Designing an antibody Fv against UPF0310 protein ACPL_6756

The target is UPF0310 protein ACPL_6756 from Actinomycetota, or possibly one domain of it. All structures here are computed, and every change in binding is a prediction rather than a measurement.

Target sequence: MKHWLGVVCRDHVRRGVERGIAQLGHGKRAGLARLAAGDGFVYYSPRTSLRDGAPLRAFTALGVVADGEIWQADEGDFQPWRRRIDYLPEVSETPIASLALAFTAQPGWGMQLRRGLVQLSEADFGRIRAAMLAVG

Starting design: VH: QVQLQESGPGLVQPSQSLSITCTVSGFPFRGDNAHWVRQSPGKGLEWLGVILGWGIKEYNAAFISRLSISKDNSKSQVFFKMNSLQTNDTAIYFCVRESNDTDALEYWGQGTLVTVSA VL: DVLMTQTPLSLPVSLGDQASISCRSSQTLLNNDGDNDLEWYLQKPGQSPKLLIYKGSNRASGVPDRFSGSGSGTDFTLKISRVEAADLGVYYCFQDGHTPLTFGGGTKLEIK

Computed backbone of the complex, before any changes:
Amino acid sequence: MKHWLGVVCRDHVRRGVERGIAQLGHGKRAGLARLAAGDGFVYYSPRTSLRDGAPLRAFTALGVVADGEIWQADEGDFQPWRRRIDYLPEVSETPIASLALAFTAQPGWGMQLRRGLVQLSEADFGRIRAAMLAVG
Amino acid sequence: QVQLQESGPGLVQPSQSLSITCTVSGFPFRGDNAHWVRQSPGKGLEWLGVILGWGIKEYNAAFISRLSISKDNSKSQVFFKMNSLQTNDTAIYFCVRESNDTDALEYWGQGTLVTVSA
Amino acid sequence: DVLMTQTPLSLPVSLGDQASISCRSSQTLLNNDGDNDLEWYLQKPGQSPKLLIYKGSNRASGVPDRFSGSGSGTDFTLKISRVEAADLGVYYCFQDGHTPLTFGGGTKLEIK
């Protein structure tokens, strides 16, 4: 079982959660093809929206990769690849700065996010999950 | 087809500031990662820094005290500013966009020559 | 900073020859995803660098199969199985796994 961090603005995360899907890399197949059913999945949102949003820098959704294969949707002039995610329904948005992750302790960790999908250690994913599920 | 075009001053005097604008066309500039690279006469290529699509910036430590990168997504433009130029800053300056397909620095502008002469 | 050492600095060939260019990094380029953060570029005179190989061994779109990249970790090789006139220029290796991102010094492929 692997653990994944997807990098997407919060407004796109919210739409994906409503539909039970993940979409990465402007609709590319390659990132989604690396996910397997049962893998852990968390979104990190650097901003509230891409064009006119504000900085957010928080984990915004948490789930498990669902059974089934990736598919290509048809939205007219845009045919993104998608994957089903079983999202946990009630999670706290968790600032990345509030956690002491091994990932963020590495010099230049922000540069690893430029690719939009990062594999996390089980320990780091567990820390993120625990924080997002914490009551109040 | 993605195209990048640098616009800069050409000639700069020592101690002055350099400003270069990179204009991206062919696809909507939605927050792609944009890098700056220069190539000095007689030297190889040097990476200067990057602005990520969502605003985080990383600079080469050798330039961090005098370098600023910014962008305007609504205009599909990336901006490069470097202060306190010296003659050894004479170079061709490129803006470079990452490819979503390869995750590599794939789309390069034609470059703009900046000459710093006393 | 990660030092990228290319050898040779100049590689004279005849058309049709095989060419081999080495790149050695001072730190591992193998990332947590199992990919090598290593690219190869060709720069022809008066042109911008053109991506040939990404992640150590993958050919970019439009790059002929006579180009191949191999190696892992700190030692990488670019091979050209049959050099053509269009292949002449300066080859650069590049790492994008460690900040600052760094280029090799270049290898000039030229006619004997």
């Amino acid at each position: 079982m692997k653990h994944w961090l997807g990098v997407v603005c919060r407004d796109h995360v919210r739409r994906g959660v409503e539909r039970g899907i993940a979409q990465l890399g402007h609709g590319k197949r390659a990132g989604l093809a690396r996910l397997a059913a049962g893998d852990g999945f968390v979104y990190y949102s650097p901003r509230t929206s891409l064009r006119d949003g504000a900085p957010l820098r928080a984990f915004t959704a948490l789930g498990v990769v669902a059974d089934g294969e990736i598919w290509q949707a048809d939205e007219g002039d845009f045919q993104p690849w998608r994957r089903r995610i079983d999202y946990l329904p009630e999670v706290s948005e968790t600032p990345i700065a509030s956690l002491a992750l091994a990932f963020t302790a590495q010099p230049g960790w922000g540069m690893q996010l430029r690719r939009g999908l990062v594999q996390l250690s089980e320990a780091d994913f567990g820390r993120i999950r625990a924080a997002m599920l914490a009551v109040g | 087809q993605v195209q990048l075009q640098e616009s800069g001053p050409g000639l700069v005097q020592p101690s002055q500031s350099l400003s270069i604008t990179c204009t991206v066309s062919g696809f909507p500039f939605r927050g792609d990662n944009a890098h700056w690279v220069r190539q000095s006469p007689g030297k190889g290529l040097e990476w200067l820094g990057v602005i990520l699509g969502w605003g985080i910036k990383e600079y080469n430590a050798a330039f961090i005290s005098r370098l600023s990168i910014s962008k305007d997504n609504s205009k599909s433009q990336v901006f490069f500013k470097m202060n306190s130029l010296q003659t050894n800053d004479t170079a061709i300056y490129f803006c470079v966009r990452e490819s979503n397909d390869t995750d590599a620095l794939e789309y390069w502008g034609q470059g703009t020559l900046v000459t710093v002469s006393a | 900073d990660v030092l990228m050492t290319q050898t040779p600095l100049s590689l004279p060939v005849s058309l049709g020859d095989q060419a081999s260019i080495s790149c050695r990094s001072s730190q591992t380029l193998l990332n947590n995803d199992g990919d090598n953060d290593l690219e190869w570029y060709l720069q022809k005179p008066g042109q911008s660098p053109k991506l040939l190989i990404y992640k150590g061994s993958n050919r970019a779109s439009g790059v002929p199969d006579r180009f191949s990249g191999s190696g892992s970790g700190t030692d990488f090789t670019l091979k050209i199985s049959r050099v053509e006139a269009a292949d002449l220029g300066v080859y650069y290796c590049f790492q994008d796994g460690h900040t600052p991102l760094t280029f090799g010094g270049g290898t000039k492929l030229e006619i004997k």

Numbering runs sequentially along each chain. Binder residues are marked VH or VL, and unmarked residues belong to the target.

The starting design sits around a helix carrying Met111 and Arg114. VH Val50, VH Glu58 and VL Leu101 touch Met111, while VH Trp54 lies against Val7, Pro46, Arg47 and Leu113. Acidic residues on both chains form salt bridges with Lys28, Arg34, Arg114 and Arg115. This design is the current lead, and each step mutates the current lead and is compared with it.

VH Gly31 grazes Leu50, and VH Leu52 rests on Arg114. Would asparagine in place of VH Gly31, with tyrosine in place of VH Leu52, make binding worse or better?

Result: Far worse, by prediction, and the pair is dropped. The variant has no reliable pose, so its contacts cannot explain the loss. Giving up glycine's flexibility or burying tyrosine's hydroxyl could each be responsible.

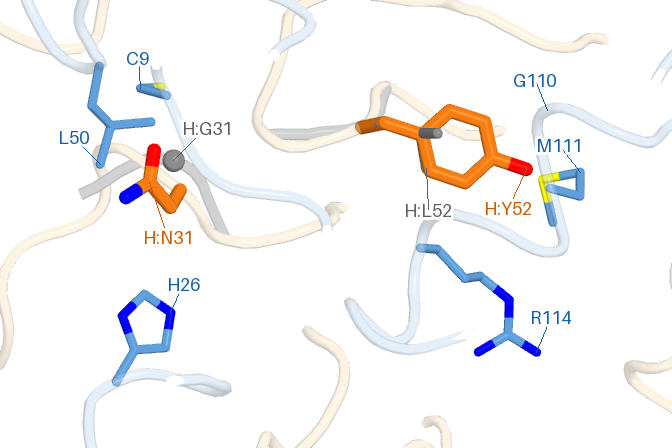
VH Asn31 and VH Tyr52 are laid onto the earlier pose near Leu50, Met111 and Arg114, with old side chains gray, new ones orange and target residues blue. These views use one predicted model apiece and draw its polar contacts as dashes; the discussion ignores those that don't recur across predictions.

VH Asn100 touches His26 and has a backbone hydrogen bond to Lys28. VH Asp103 pairs with Lys28 and contacts Arg114 and Arg115. Do leucine in place of VH Asn100 and histidine in place of VH Asp103 weaken or strengthen binding?

Result: Neither; predicted binding is steady, and the lead stays. VH Leu100 keeps the His26 contact, but both bonds to Lys28 go, as does a hydrogen bond from VL Asp96 to Arg114. VH His103 gains a hydrogen bond to the Arg115 backbone, which may compensate.

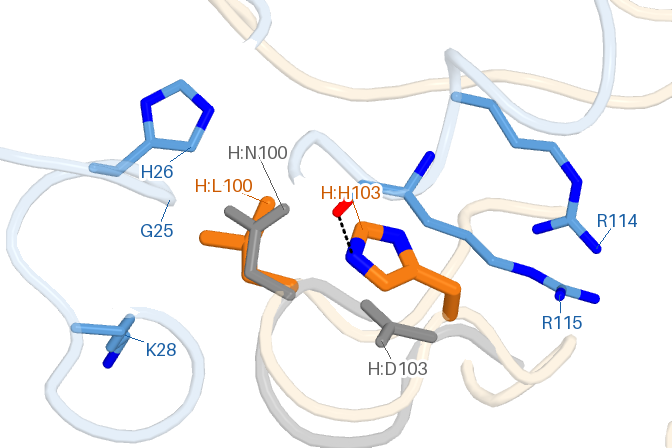
VH Leu100 and VH His103 are shown with His26, Lys28, Arg114 and Arg115.

VH Leu52 lies against Arg114, while VH Asp101 has no lasting target contact. What is the expected effect of tryptophan in place of VH Leu52 and threonine in place of VH Asp101?

Result: Binding is expected to diminish greatly, so neither is kept. No dependable pose emerges. Tryptophan may be too large here, though the threonine cannot be cleared of blame.

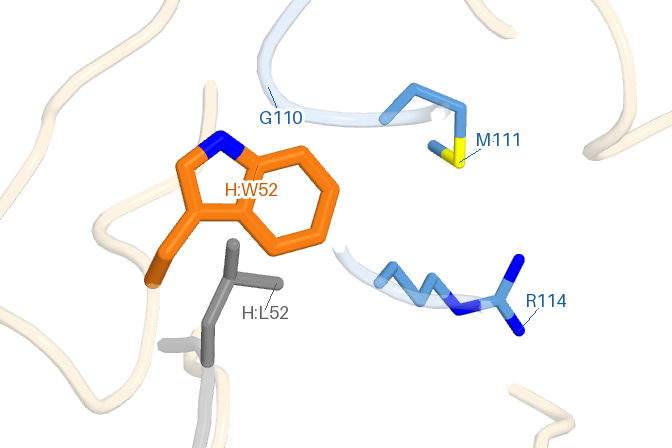
VH Trp52 is shown with Gly110, Met111 and Arg114.

VH Arg30 touches His26, and VL Asp33 forms a salt bridge with Arg34. Would glutamine in place of VH Arg30 and glycine in place of VL Asp33 leave the binder worse or better?

Result: Neither, in the prediction, and the lead is unchanged. VH Gln30 only brushes His26, Leu50 and Arg51. VL Gly33 trades the salt bridge for a backbone hydrogen bond to Arg34, and VH Asp103 loses its bond to Arg114. The original contacts appear replaceable.

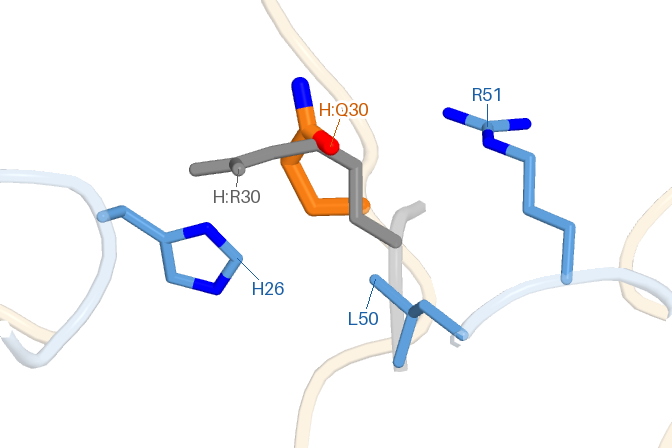
VH Gln30 is shown with His26, Leu50 and Arg51.

VH Gly53 only just reaches Leu50. Does lysine in place of VH Gly53 weaken or strengthen binding?

Result: It greatly strengthens predicted binding, and this variant becomes the current lead. VH Lys53 packs against Leu50, and nearby VH Ile56 now meets Gly110 and Leu113. Lysine's long hydrocarbon stem probably covers nonpolar surface that glycine leaves bare, and the loop may also settle closer to the target.

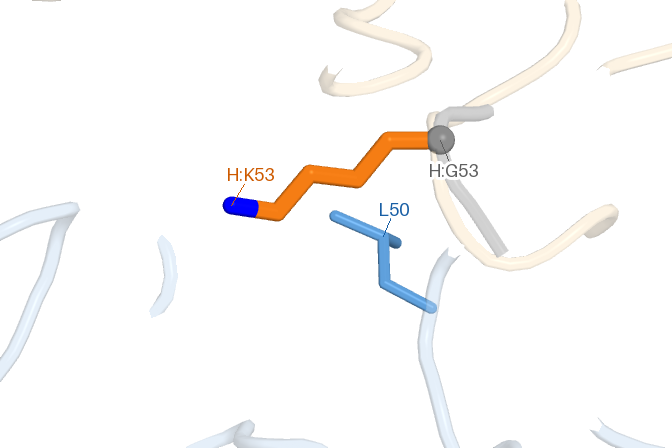
VH Lys53 is shown with Leu50.

VL Leu101 sits against Met111. What should we expect from serine in place of VL Leu101?

Result: Binding is expected to diminish, and the leucine stays. VL Ser101 hardly reaches Met111. VH Trp47 picks up contact with Met111 and VH Ile56 with Pro46, but these apparently cannot make up for removing a hydrophobic partner from the methionine.

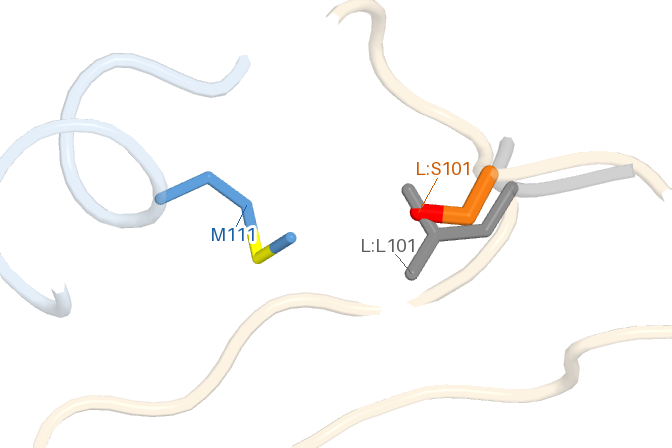
VL Ser101 is shown with Met111.

VH Glu98 forms a salt bridge with Arg114, and VL Asp96 does so with both Arg114 and Arg115. Would serine in place of VH Glu98 and leucine in place of VL Asp96 make binding worse or better?

Result: Neither, as modelled, so the lead stands. VH Ser98 loses touch with the target, while VL Leu96 keeps just the backbone hydrogen bond to Arg114. VH Asp103 switches its salt bridge from Lys28 to Arg114, which may explain how the design tolerates losing two acids.

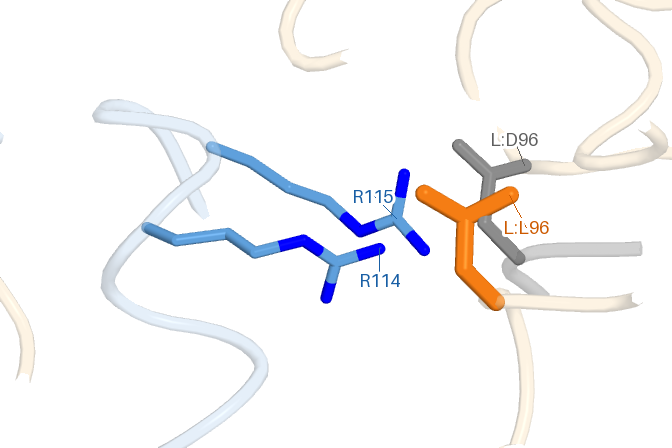
VL Leu96 is shown with Arg114 and Arg115.

VH Val50 touches Met111, and VH Asn100 now hydrogen bonds with Gly25 and Lys28. Do isoleucine in place of VH Val50 and serine in place of VH Asn100 weaken or strengthen binding?

Result: Computed binding holds steady, and neither mutation is carried forward. VH Ile50 covers Met111 as valine does. VH Ser100 gives up both hydrogen bonds, while VH Arg30 regains contact with His26. Those bonds seem to be dispensable.

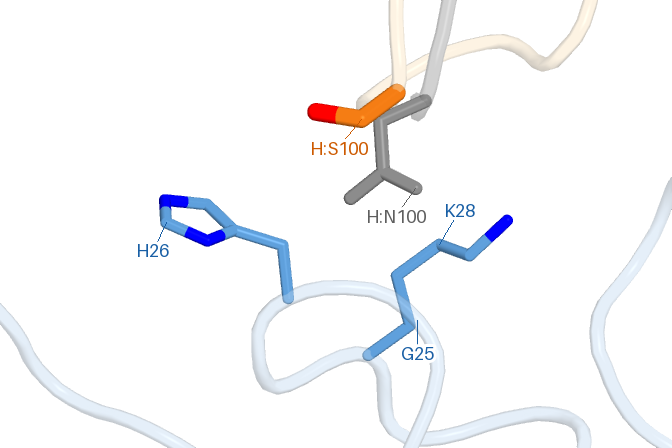
VH Ser100 is shown with Gly25, His26 and Lys28.

VH Phe29 makes only glancing contact with Arg51. What is the expected effect of proline in place of VH Phe29?

Result: Essentially none is expected, and the lead is retained. VH Pro29 grazes Arg51 in the same way, suggesting that this position contributes little to the interface.

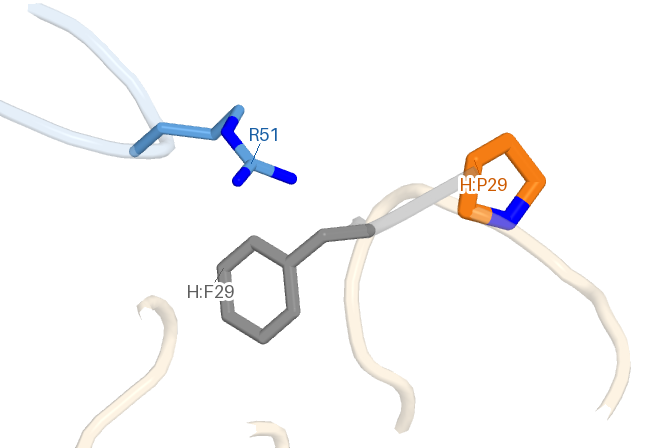
VH Pro29 is shown with Arg51.

In the current lead, VH Arg30 rests on Leu50 and VL Leu101 on Met111. Would tyrosine in place of VH Arg30 and phenylalanine in place of VL Leu101 make the binder worse or better?

Result: Better, by prediction, and both join the lead. VH Tyr30 spans Leu50 and Arg51, while VL Phe101 spans Met111 and Arg114. VH Leu52 and VL Thr99 also close in on Met111. Aromatic rings pack well against both nonpolar side chains and arginine, which plausibly explains the gain, although the two contributions cannot be separated.

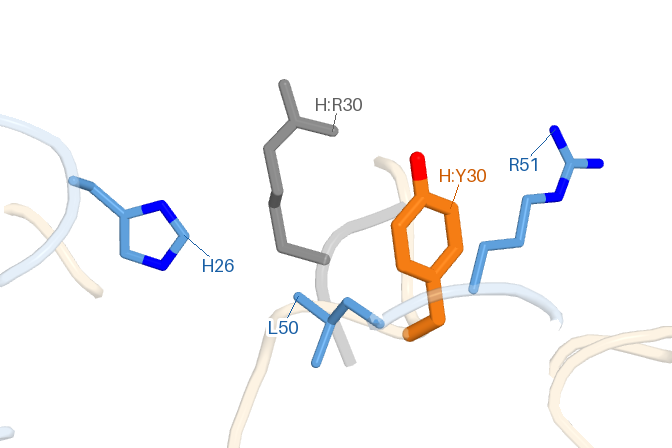
VH Tyr30 is shown with His26, Leu50 and Arg51.

VH Asn33 now scarcely contacts Arg114, and VH Leu52 lies against Met111 and Arg114. Do histidine in place of VH Asn33 and phenylalanine in place of VH Leu52 weaken or strengthen binding?

Result: They strengthen predicted binding and are both carried forward. VH His33 hydrogen bonds to the Arg114 backbone, and VH Phe52 keeps both of leucine's partners. VH Trp47 replaces VH Val50 against Met111, and VH Trp54 shifts from Val8 and Cys9 toward Leu113. Phenylalanine may fit because it lacks tyrosine's hydroxyl and tryptophan's bulk, but those were tried on an earlier lead with different accompanying mutations.

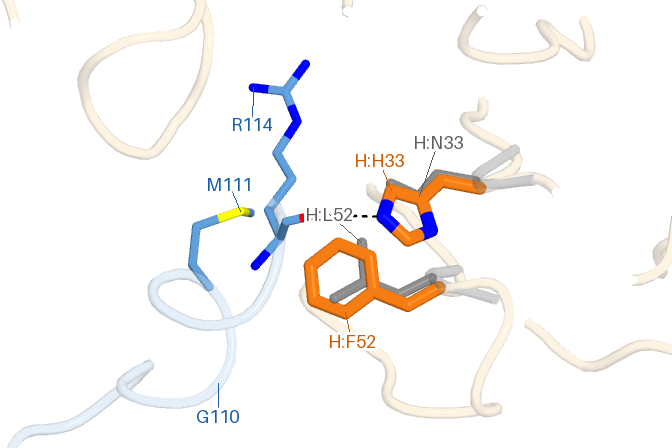
VH His33 and VH Phe52 are shown with Gly110, Met111 and Arg114.

Neither VH Ala34 nor VH Ala104 has a persistent target contact. What should we expect from valine in place of VH Ala34 and threonine in place of VH Ala104?

Result: No real change is expected, and the alanines stay. VH Val34 remains out of contact, and VH Thr104 merely brushes Arg114. VL Asp33 gains packing with Arg34 and VL Asp37 a salt bridge with Arg115, with no net benefit.

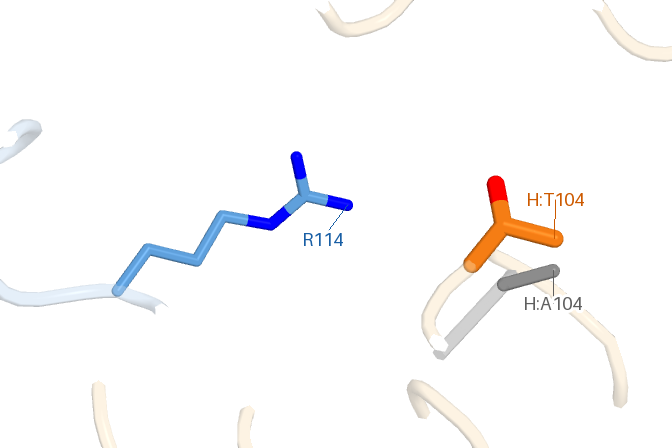
VH Thr104 is shown with Arg114.

VH Tyr30 covers Leu50 and Arg51, and VH Trp54 covers Val7, Pro46 and Leu113. Would lysine in place of VH Tyr30 and phenylalanine in place of VH Trp54 make binding worse or better?

Result: Worse, as modelled, and both are discarded. VH Lys30 finds no stable contact, and VH Asn73 loses a hydrogen bond to the Arg51 backbone. VH Phe54 keeps Val7 and Pro46 but exchanges Leu113 for Cys9 and Leu50. Either the lost ring at VH position 30 or the smaller ring at VH position 54 could account for the decline.

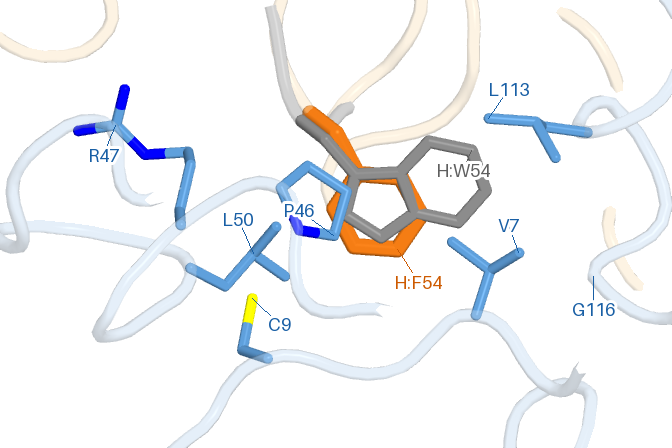
VH Phe54 is shown with Val7, Cys9, Pro46, Leu50 and Leu113.

VH Tyr30 and VH Lys53 both lean on Leu50, and the tyrosine also touches Arg51. Do glutamate in place of VH Tyr30 and phenylalanine in place of VH Lys53 weaken or strengthen binding?

Result: They greatly weaken predicted binding, so the lead stands. The direct contacts do not explain this, since both residues still touch Leu50 and VH Glu30 adds a salt bridge with Arg51. However, VH Ile56 leaves Pro46, and VH Glu58 loses contact with Gly108 and a hydrogen bond to Gly110. The pair may unseat the loop that carries them.

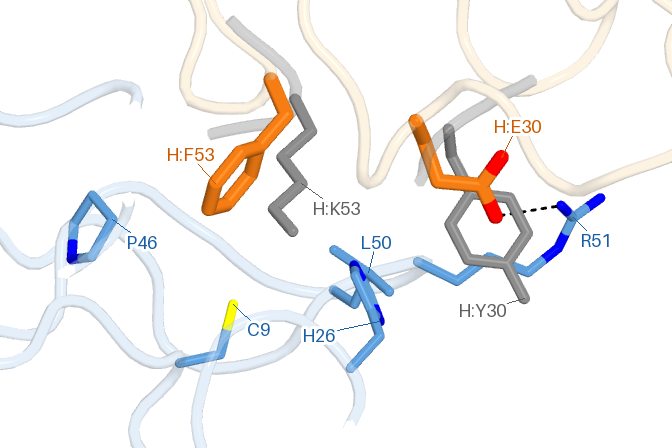
VH Glu30 and VH Phe53 are shown with His26, Pro46, Leu50 and Arg51.

The best design overall carries VH Tyr30, VH His33, VH Phe52, VH Lys53 and VL Phe101. It is predicted to bind far better than the start, with a confidently modelled interface.

Final design: VH: QVQLQESGPGLVQPSQSLSITCTVSGFPFYGDHAHWVRQSPGKGLEWLGVIFKWGIKEYNAAFISRLSISKDNSKSQVFFKMNSLQTNDTAIYFCVRESNDTDALEYWGQGTLVTVSA VL: DVLMTQTPLSLPVSLGDQASISCRSSQTLLNNDGDNDLEWYLQKPGQSPKLLIYKGSNRASGVPDRFSGSGSGTDFTLKISRVEAADLGVYYCFQDGHTPFTFGGGTKLEIK

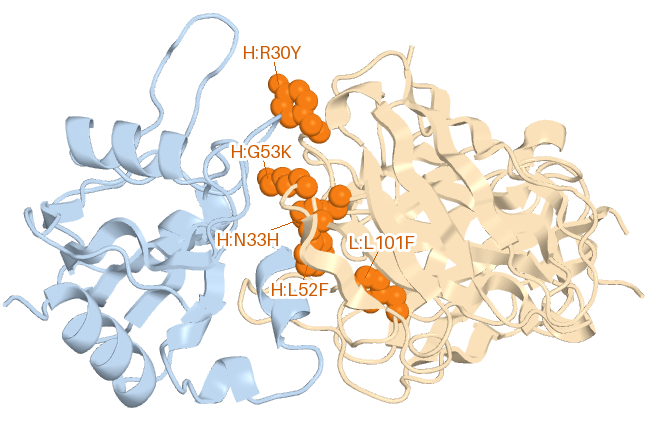
The final complex is shown with the target pale blue, the binder pale orange and the mutated side chains as orange spheres.

What does this target want from a binder? The predictions favor close packing on Leu50 and Arg51, on Met111 and Arg114, and on the nonpolar patch of Val7, Pro46 and Leu113. The clearest single gain is lysine at VH position 53, and VL position 101 needs a sizeable hydrophobic side chain against Met111. Tyrosine at VH position 30, histidine at VH position 33, phenylalanine at VH position 52 and tryptophan at VH position 54 are also favored, though only on evidence from paired mutations. Acids at VH positions 98 and 103 and VL positions 33 and 96 complement the target's basic residues but appear partly dispensable.

The predictions argue against serine at VL position 101. They also advise caution with tyrosine or tryptophan at VH position 52, and with replacing VH Tyr30 by a charged residue while altering VH Lys53 or VH Trp54. An extra salt bridge is no guarantee of stronger predicted binding.